# Antibody recognition of a mixed apolar and charged site on a NUDIX hydrolase

This site asks a binder to cover exposed aromatic and proline side chains while also satisfying acidic and basic groups that lie close together. Burying an apolar surface usually pays, but taking water away from a charge is costly unless a partner replaces it. The target is a NUDIX hydrolase from the Terrabacteria group, and the binder is an antibody Fv. Every structure and binding effect described here is computed, not measured.

Target sequence: MYVTEELLAAAARRWGEPRRLELEFAITPRERGVIHSTSQPDRAHDVTFFIEHDGRFAVIAKPFFPPGVWRAPSGGLLPGEDIETGAKREALEETGLEIELRHYLLRIEARFTLDGEIEPWRTQVFLTRAASGDLAPRDTREIRAARWATREEIQGPIRAALLATGYPLFRYRVALTDATFERMDEVAAAR

Starting Fv: VH: QVQLVESGPEMRKPGESLKISCKTSGYTSTENLLAWVRQLPGKGLQWMGIIHLVYRQARYHPSVQGHVTMSTDSSLTTAYLQWSSLKASDTGIYYCARTREKGETATGLHSWGQGTLVTVSS VL: DIQLTQSPDSLAVSLGERATINCKSSQSLFSFKSQKNRLAWYQHKSGQPPKLLFFWASTRASGVSDRFSGSGSGTDFTLTIDNLQAEDVALYYCQHPSSLVSNFGQGTKLEIK

Numbering runs sequentially along each chain and follows no antibody scheme. Binder residues are marked VH or VL, and residues without a chain label belong to the target. Each variant is made from, and compared with, the best design so far, called the incumbent.

At the start, CDR-H2 gathers around target Phe64 and Tyr167, CDR-H1 meets Arg30, and CDR-H3 reaches Ser37. VL lies against the loop carrying Arg141 and Glu142.

## 1. VL S31G and VL F32Y

The calculation is indifferent to VL S31G with VL F32Y. In CDR-L1, glycine gives up the serine's faint contact with Arg141, and tyrosine grazes Glu93 just as phenylalanine does. Neither original side chain seems to contribute much.

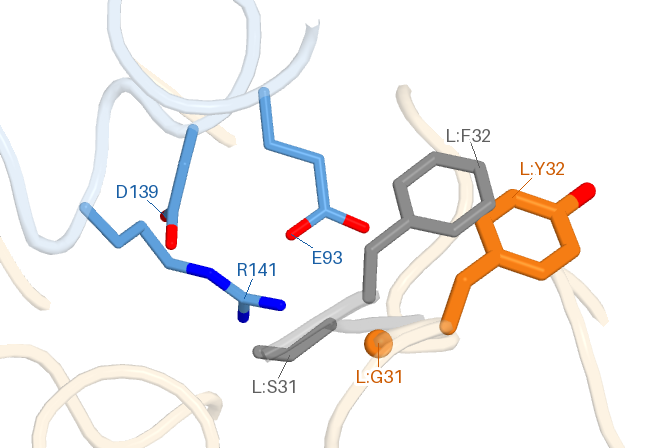
VL F32Y and VL S31G near target Glu93, Asp139 and Arg141, with old side chains gray, new ones orange and target residues blue. Throughout, dashed lines are the polar contacts of just the one model drawn; only those that persist from model to model count as bonds in the text.

## 2. VH E101Q, VH K102E and VH T105S

VH E101Q, K102E and T105S, all in CDR-H3, leave predicted binding about the same. VH Glu102 settles against Ser39, but the hydrogen bonds from VH Glu101 to Ser37 and VH Thr105 to Glu142 disappear, as does that from VH Asn32 to the Arg30 backbone. These bonds may be worth little, or the new packing may offset them.

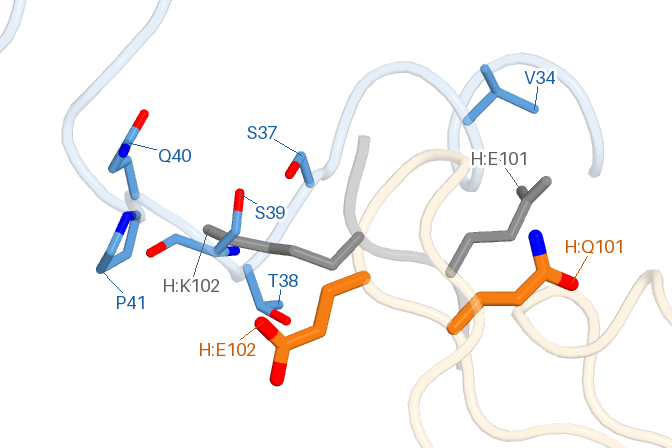
VH K102E and VH E101Q beside target Val34 and the stretch from Ser37 to Pro41.

## 3. VH L33K and VL S31K

With VH L33K and VL S31K, the modelled interface holds level. VH Lys33 rests on Phe64 as the leucine does, plausibly through its methylene groups. VL Lys31 only brushes Glu142, forming no ion pair. A salt bridge appears between VH Glu104 and Arg43, with no net benefit.

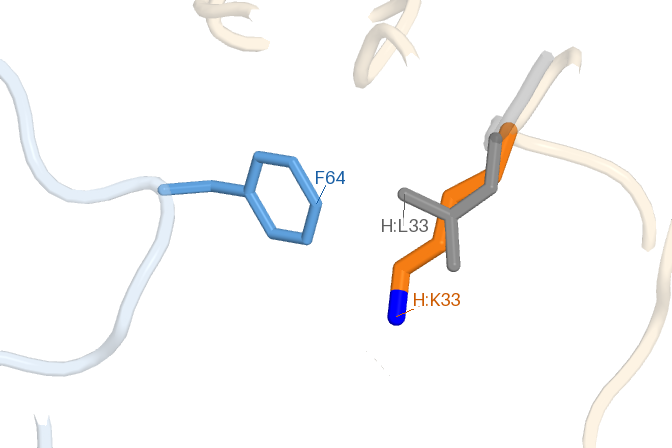
VH L33K next to target Phe64.

## 4. VH S29D, VH I50F, VH R98N and VH E104R

The set VH S29D, I50F, R98N and E104R is computed to be roughly neutral. VH Asp29 makes a main-chain hydrogen bond with Gly33, VH Phe50 keeps the contact with Phe64, and VH Asn98 removes a positive charge near Arg30. VH Arg104 trades a salt bridge to Lys62 for one to Glu90 but also lies against Arg43, so attraction and repulsion may cancel.

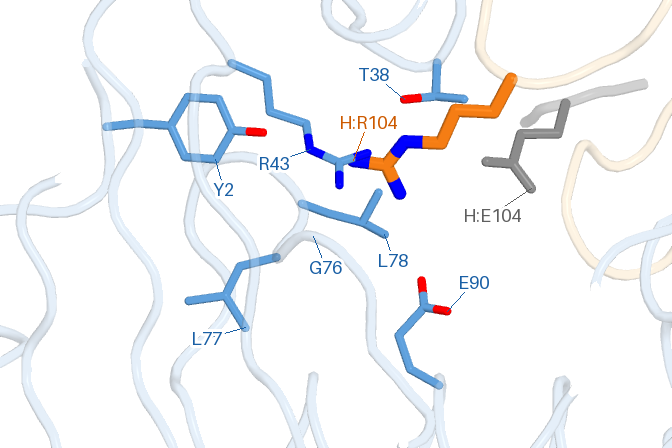
VH E104R among target Thr38, Arg43, Gly76, Leu78 and Glu90, with the old binder laid onto the new pose.

## 5. VH Y55G, VH R98T and VL F32H

VH Y55G, VH R98T and VL F32H together are strongly disfavored by the calculation. The Fv cannot be placed reliably, so only the old contacts offer clues. VH Tyr55 in CDR-H2 nestles among Phe64, Tyr167 and Phe170, and glycine removes its ring entirely. That is the likeliest cause, although the accompanying mutations cannot be excluded.

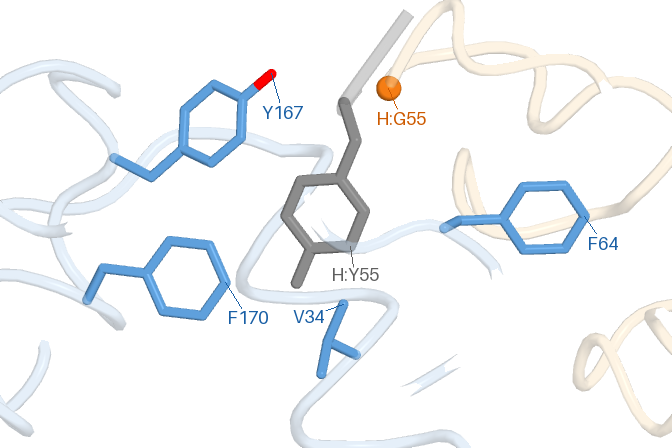
VH Y55G with target Val34, Phe64, Tyr167 and Phe170.

## 6. VH N32R, VH L33F, VH R59Y and VH T105D

A variant carrying VH N32R, L33F, R59Y and T105D is far less likely to bind, by the model. No dependable complex emerges. In the incumbent, VH Asn32 hydrogen-bonds to Arg30 and VH Thr105 to Glu142, so both replacements could bring like charges together. VH Leu33 and VH Arg59 flank Phe64, where new rings might crowd, and the arginine also bonds to the Pro63 backbone. Any of these changes could contribute.

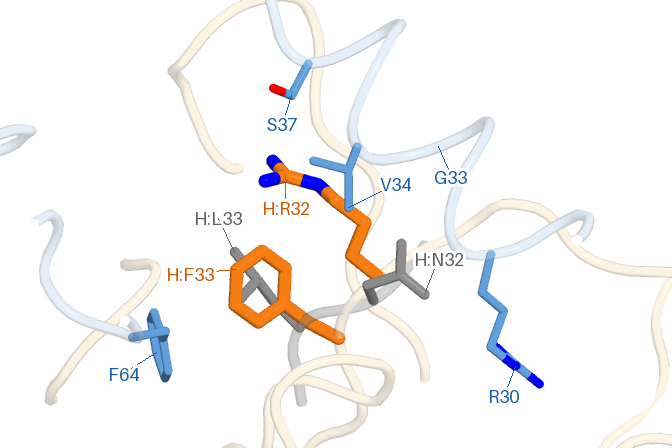
VH N32R and VH L33F with target Arg30, Gly33, Val34, Ser37 and Phe64.

## 7. VH S29E, VH L109M and VL F32G

With VH S29E, VH L109M and VL F32G, the modelled interface improves, and this variant replaces the starting design as the incumbent. Where serine only skims the target, VH Glu29 in CDR-H1 lies against Pro29 and forms a salt bridge with Arg32. VH Met109 has no lasting contact, and VL Gly32 still grazes Glu93. VL Arg38 and VL Ser98 also gain contacts with Arg141. Glutamate's reach and charge offer a plausible explanation, but that mutation is not tested alone.

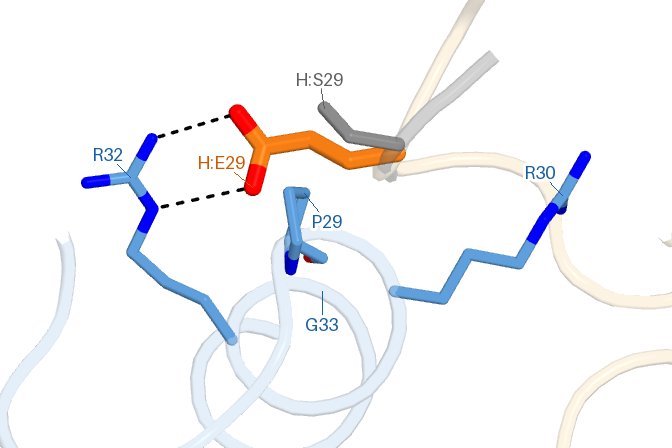
VH S29E beside target Pro29, Arg30, Arg32 and Gly33.

## 8. VH L53D and VH T105K

VH L53D plus VH T105K makes no appreciable difference to the prediction. VH Asp53 replaces leucine's packing against Arg30 with a salt bridge, and VH Tyr27 gains a hydrogen bond to the same arginine. VH Lys105 remains at the fringe of Glu142. The new ion pair may only repay the lost packing and the cost of shedding water.

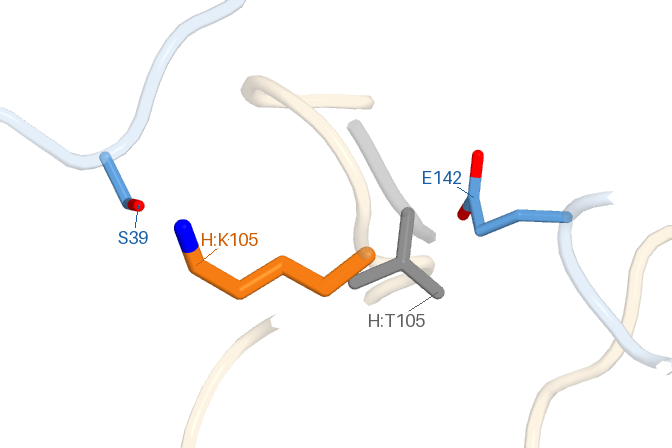
VH T105K near target Ser39 and Glu142.

## 9. VH K102L and VH A106L

VH K102L with VH A106L is computed to be favorable, and both CDR-H3 mutations carry forward. VH Leu102 leans on Gln40, whereas the lysine merely brushes Ser37. VH Leu106 just reaches Glu142, and the VH Tyr27 bond to Arg30 appears here too. Leucine can cover the carbon portions of polar side chains, which may explain the pair's gain.

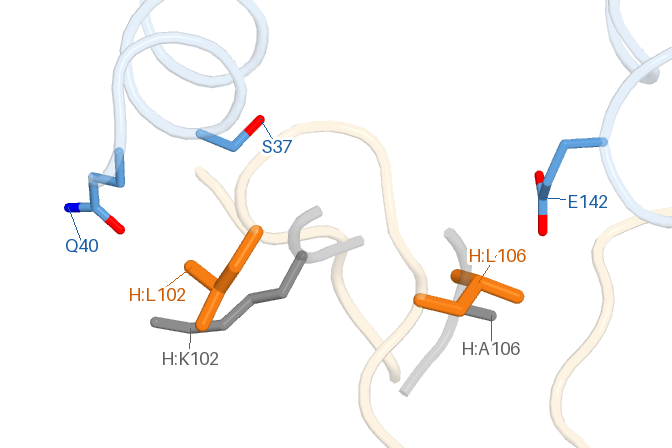
VH K102L and VH A106L with target Ser37, Gln40 and Glu142.

## 10. VH L34M

VH L34M is neither favored nor disfavored by the calculation. Neither side chain at this CDR-H1 position holds a contact with the target. The bond from VH Asn32 to the Arg30 backbone drops out, again without evident cost.

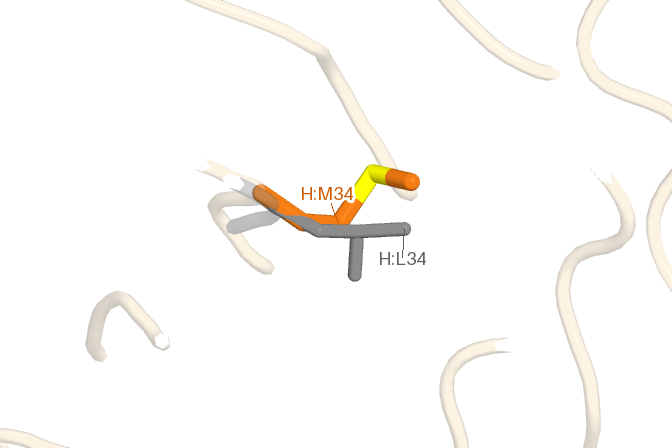
VH L34M, with no target residue close enough to draw.

## 11. VH H52E

After VH H52E, the Fv is about as likely to bind, by the model, as the incumbent. Glutamate takes over histidine's contact with Phe64, and neighboring VH Leu53 picks up packing against Arg30. This CDR-H2 position apparently does not need a ring.

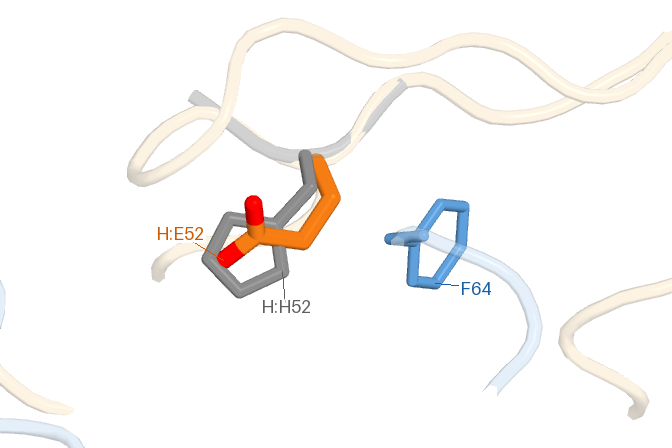
VH H52E next to target Phe64.

## 12. VH H52D and VL R38Y

When VH H52D is combined with VL R38Y, the modelled interface deteriorates. VH Asp52 still touches Phe64. In CDR-L1, VL Tyr38 stays against Arg141 and hydrogen-bonds to Glu142, but it lacks the arginine's salt bridge to Asp139 and backbone bond to Arg141. Contacts from VL Ile2 to Arg141, VL Gly32 to Arg89 and VH Asn32 to Arg30 also go. The losses point mainly to VL, though this variant cannot separate the mutations.

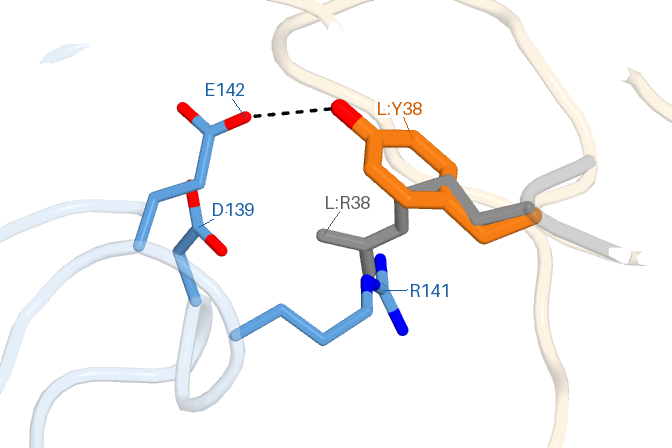
VL R38Y with target Asp139, Arg141 and Glu142.

## 13. VL G32E

VL G32E is computed to be unfavorable. The incumbent's glycine bonds through its backbone to Arg89, while glutamate loses that bond and only grazes Glu93. VL Lys33 also ends up near the like-charged Lys62, and VL Ser98 stops packing against Arg141. Glycine may allow a loop shape that an acid beside Glu93 disturbs.

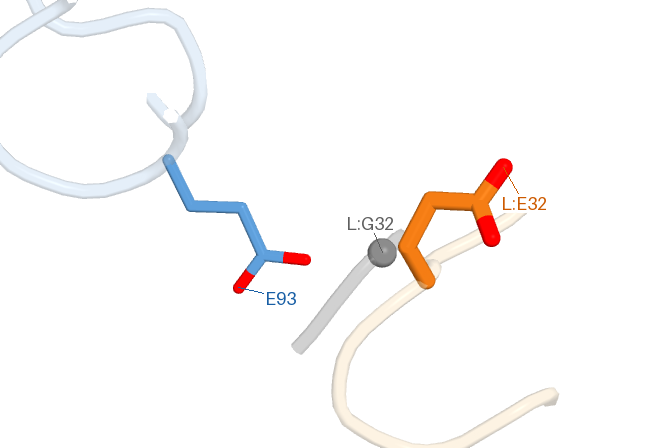
VL G32E near target Glu93.

## 14. VH R56P

VH R56P is favored by the calculation and joins the incumbent. The arginine has no stable partner on the target, and proline makes only glancing contact with Tyr167. VH Glu29 gains a hydrogen bond to His36, while those from VH Tyr27 and VH Asn32 to Arg30 and from VH Val54 to Tyr167 are lost. The contacts do not explain the gain; proline may stiffen CDR-H2 in a useful shape.

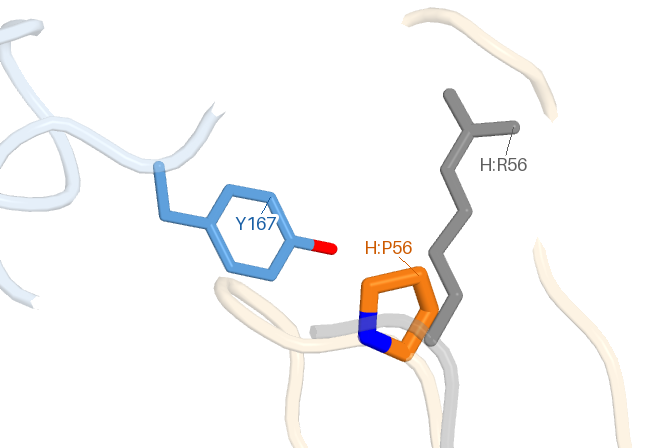
VH R56P near target Tyr167.

## 15. VL R38Y

On its own, VL R38Y makes the Fv much less likely to bind, by the model. Tyrosine keeps the packing against Arg141 but forfeits the backbone bond to it and the salt bridge to Asp139. VL Leu29 and VL Ser98 lose their hydrogen bonds to Arg141 as well. Despite sitting near a like charge, VL Arg38 appears to organize the hold on this whole loop, which also fits variant 12.

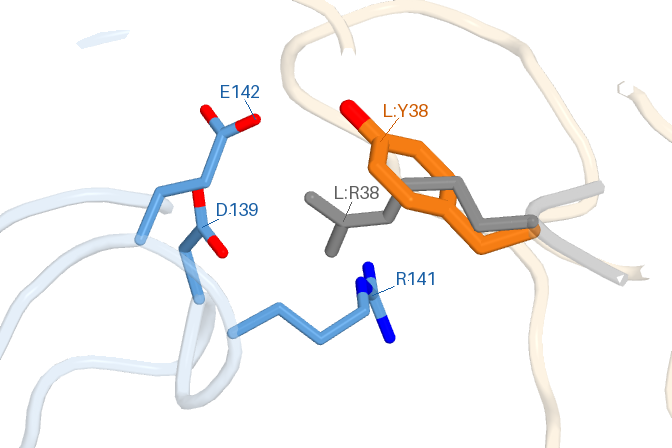
VL R38Y beside target Asp139, Arg141 and Glu142.

## 16. VH E31D, VH E101Q, VH T105S and VL A61E

With VH E31D, VH E101Q, VH T105S and VL A61E, the modelled interface improves, and all are kept. Only VH Gln101 touches the target, lightly, and it removes a negative charge near Glu142. Elsewhere, VH Thr30 meets His36, and VH Glu104 leaves Thr38 to lie against Arg43 and bond to the Gly76 backbone.

Relief of repulsion is plausible but not isolated. It would fit the neutral result of variant 2, where VH E101Q instead costs a hydrogen bond to Ser37.

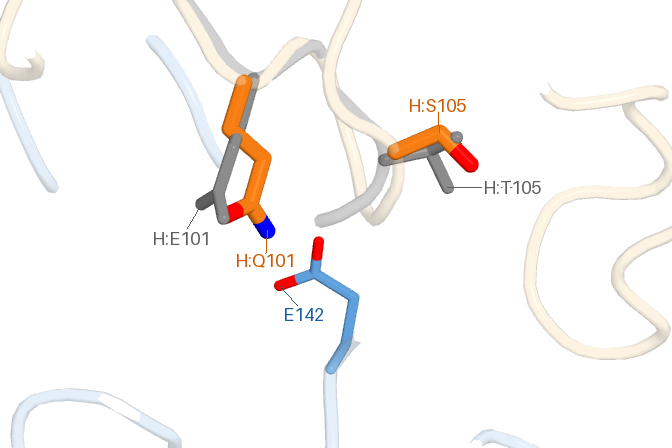
VH E101Q and VH T105S near target Glu142.

## The resulting design

Variant 16 is the best overall and is computed to be far more favorable than the start, with a confidently predicted interface. It carries VH S29E, E31D, R56P, E101Q, K102L, T105S, A106L and L109M, together with VL F32G and A61E.

Final Fv: VH: QVQLVESGPEMRKPGESLKISCKTSGYTETDNLLAWVRQLPGKGLQWMGIIHLVYPQARYHPSVQGHVTMSTDSSLTTAYLQWSSLKASDTGIYYCARTRQLGESLTGMHSWGQGTLVTVSS VL: DIQLTQSPDSLAVSLGERATINCKSSQSLFSGKSQKNRLAWYQHKSGQPPKLLFFWASTRESGVSDRFSGSGSGTDFTLTIDNLQAEDVALYYCQHPSSLVSNFGQGTKLEIK

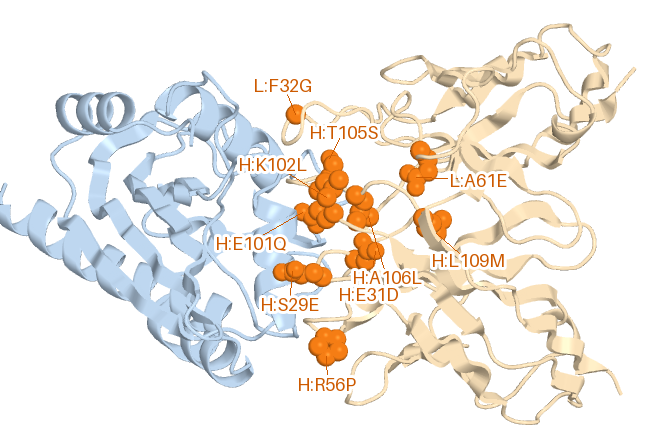
The whole final complex, with the target pale blue, the binder pale orange and side chains that differ from the start as orange spheres.

## What the target wants from a binder

The predictions favor apolar cover over Phe64, Val34 and Tyr167. VH Leu33, VH Ile50, VH His52, VH Gln57 and VH Arg59 surround Phe64, while VH Val54 and the ring of VH Tyr55 cover the rest. Charged replacements at VH 33 or VH 52 can be tolerated when they preserve the packing.

On the charged surfaces, the model favors arginine at VL 38, paired with Asp139 and supported by hydrogen bonds from CDR-L1 and CDR-L3 to Arg141. It prefers glycine to glutamate at VL 32, next to the salt bridges from VL Lys33 to Glu90 and Glu94, and proline to arginine at VH 56. Glutamate at VH 29 facing Arg32, leucines at VH 102 and VH 106, and a neutral amide at VH 101 belong to favored combinations, without individual proof.

The predictions argue most directly against tyrosine at VL 38 and glutamate at VL 32. More tentatively, they discourage stripping the ring from VH 55, or placing a base at VH 32 and an acid at VH 105, opposite like charges. An added salt bridge does not by itself ensure better predicted binding, particularly where it replaces packing or brings a repulsion with it.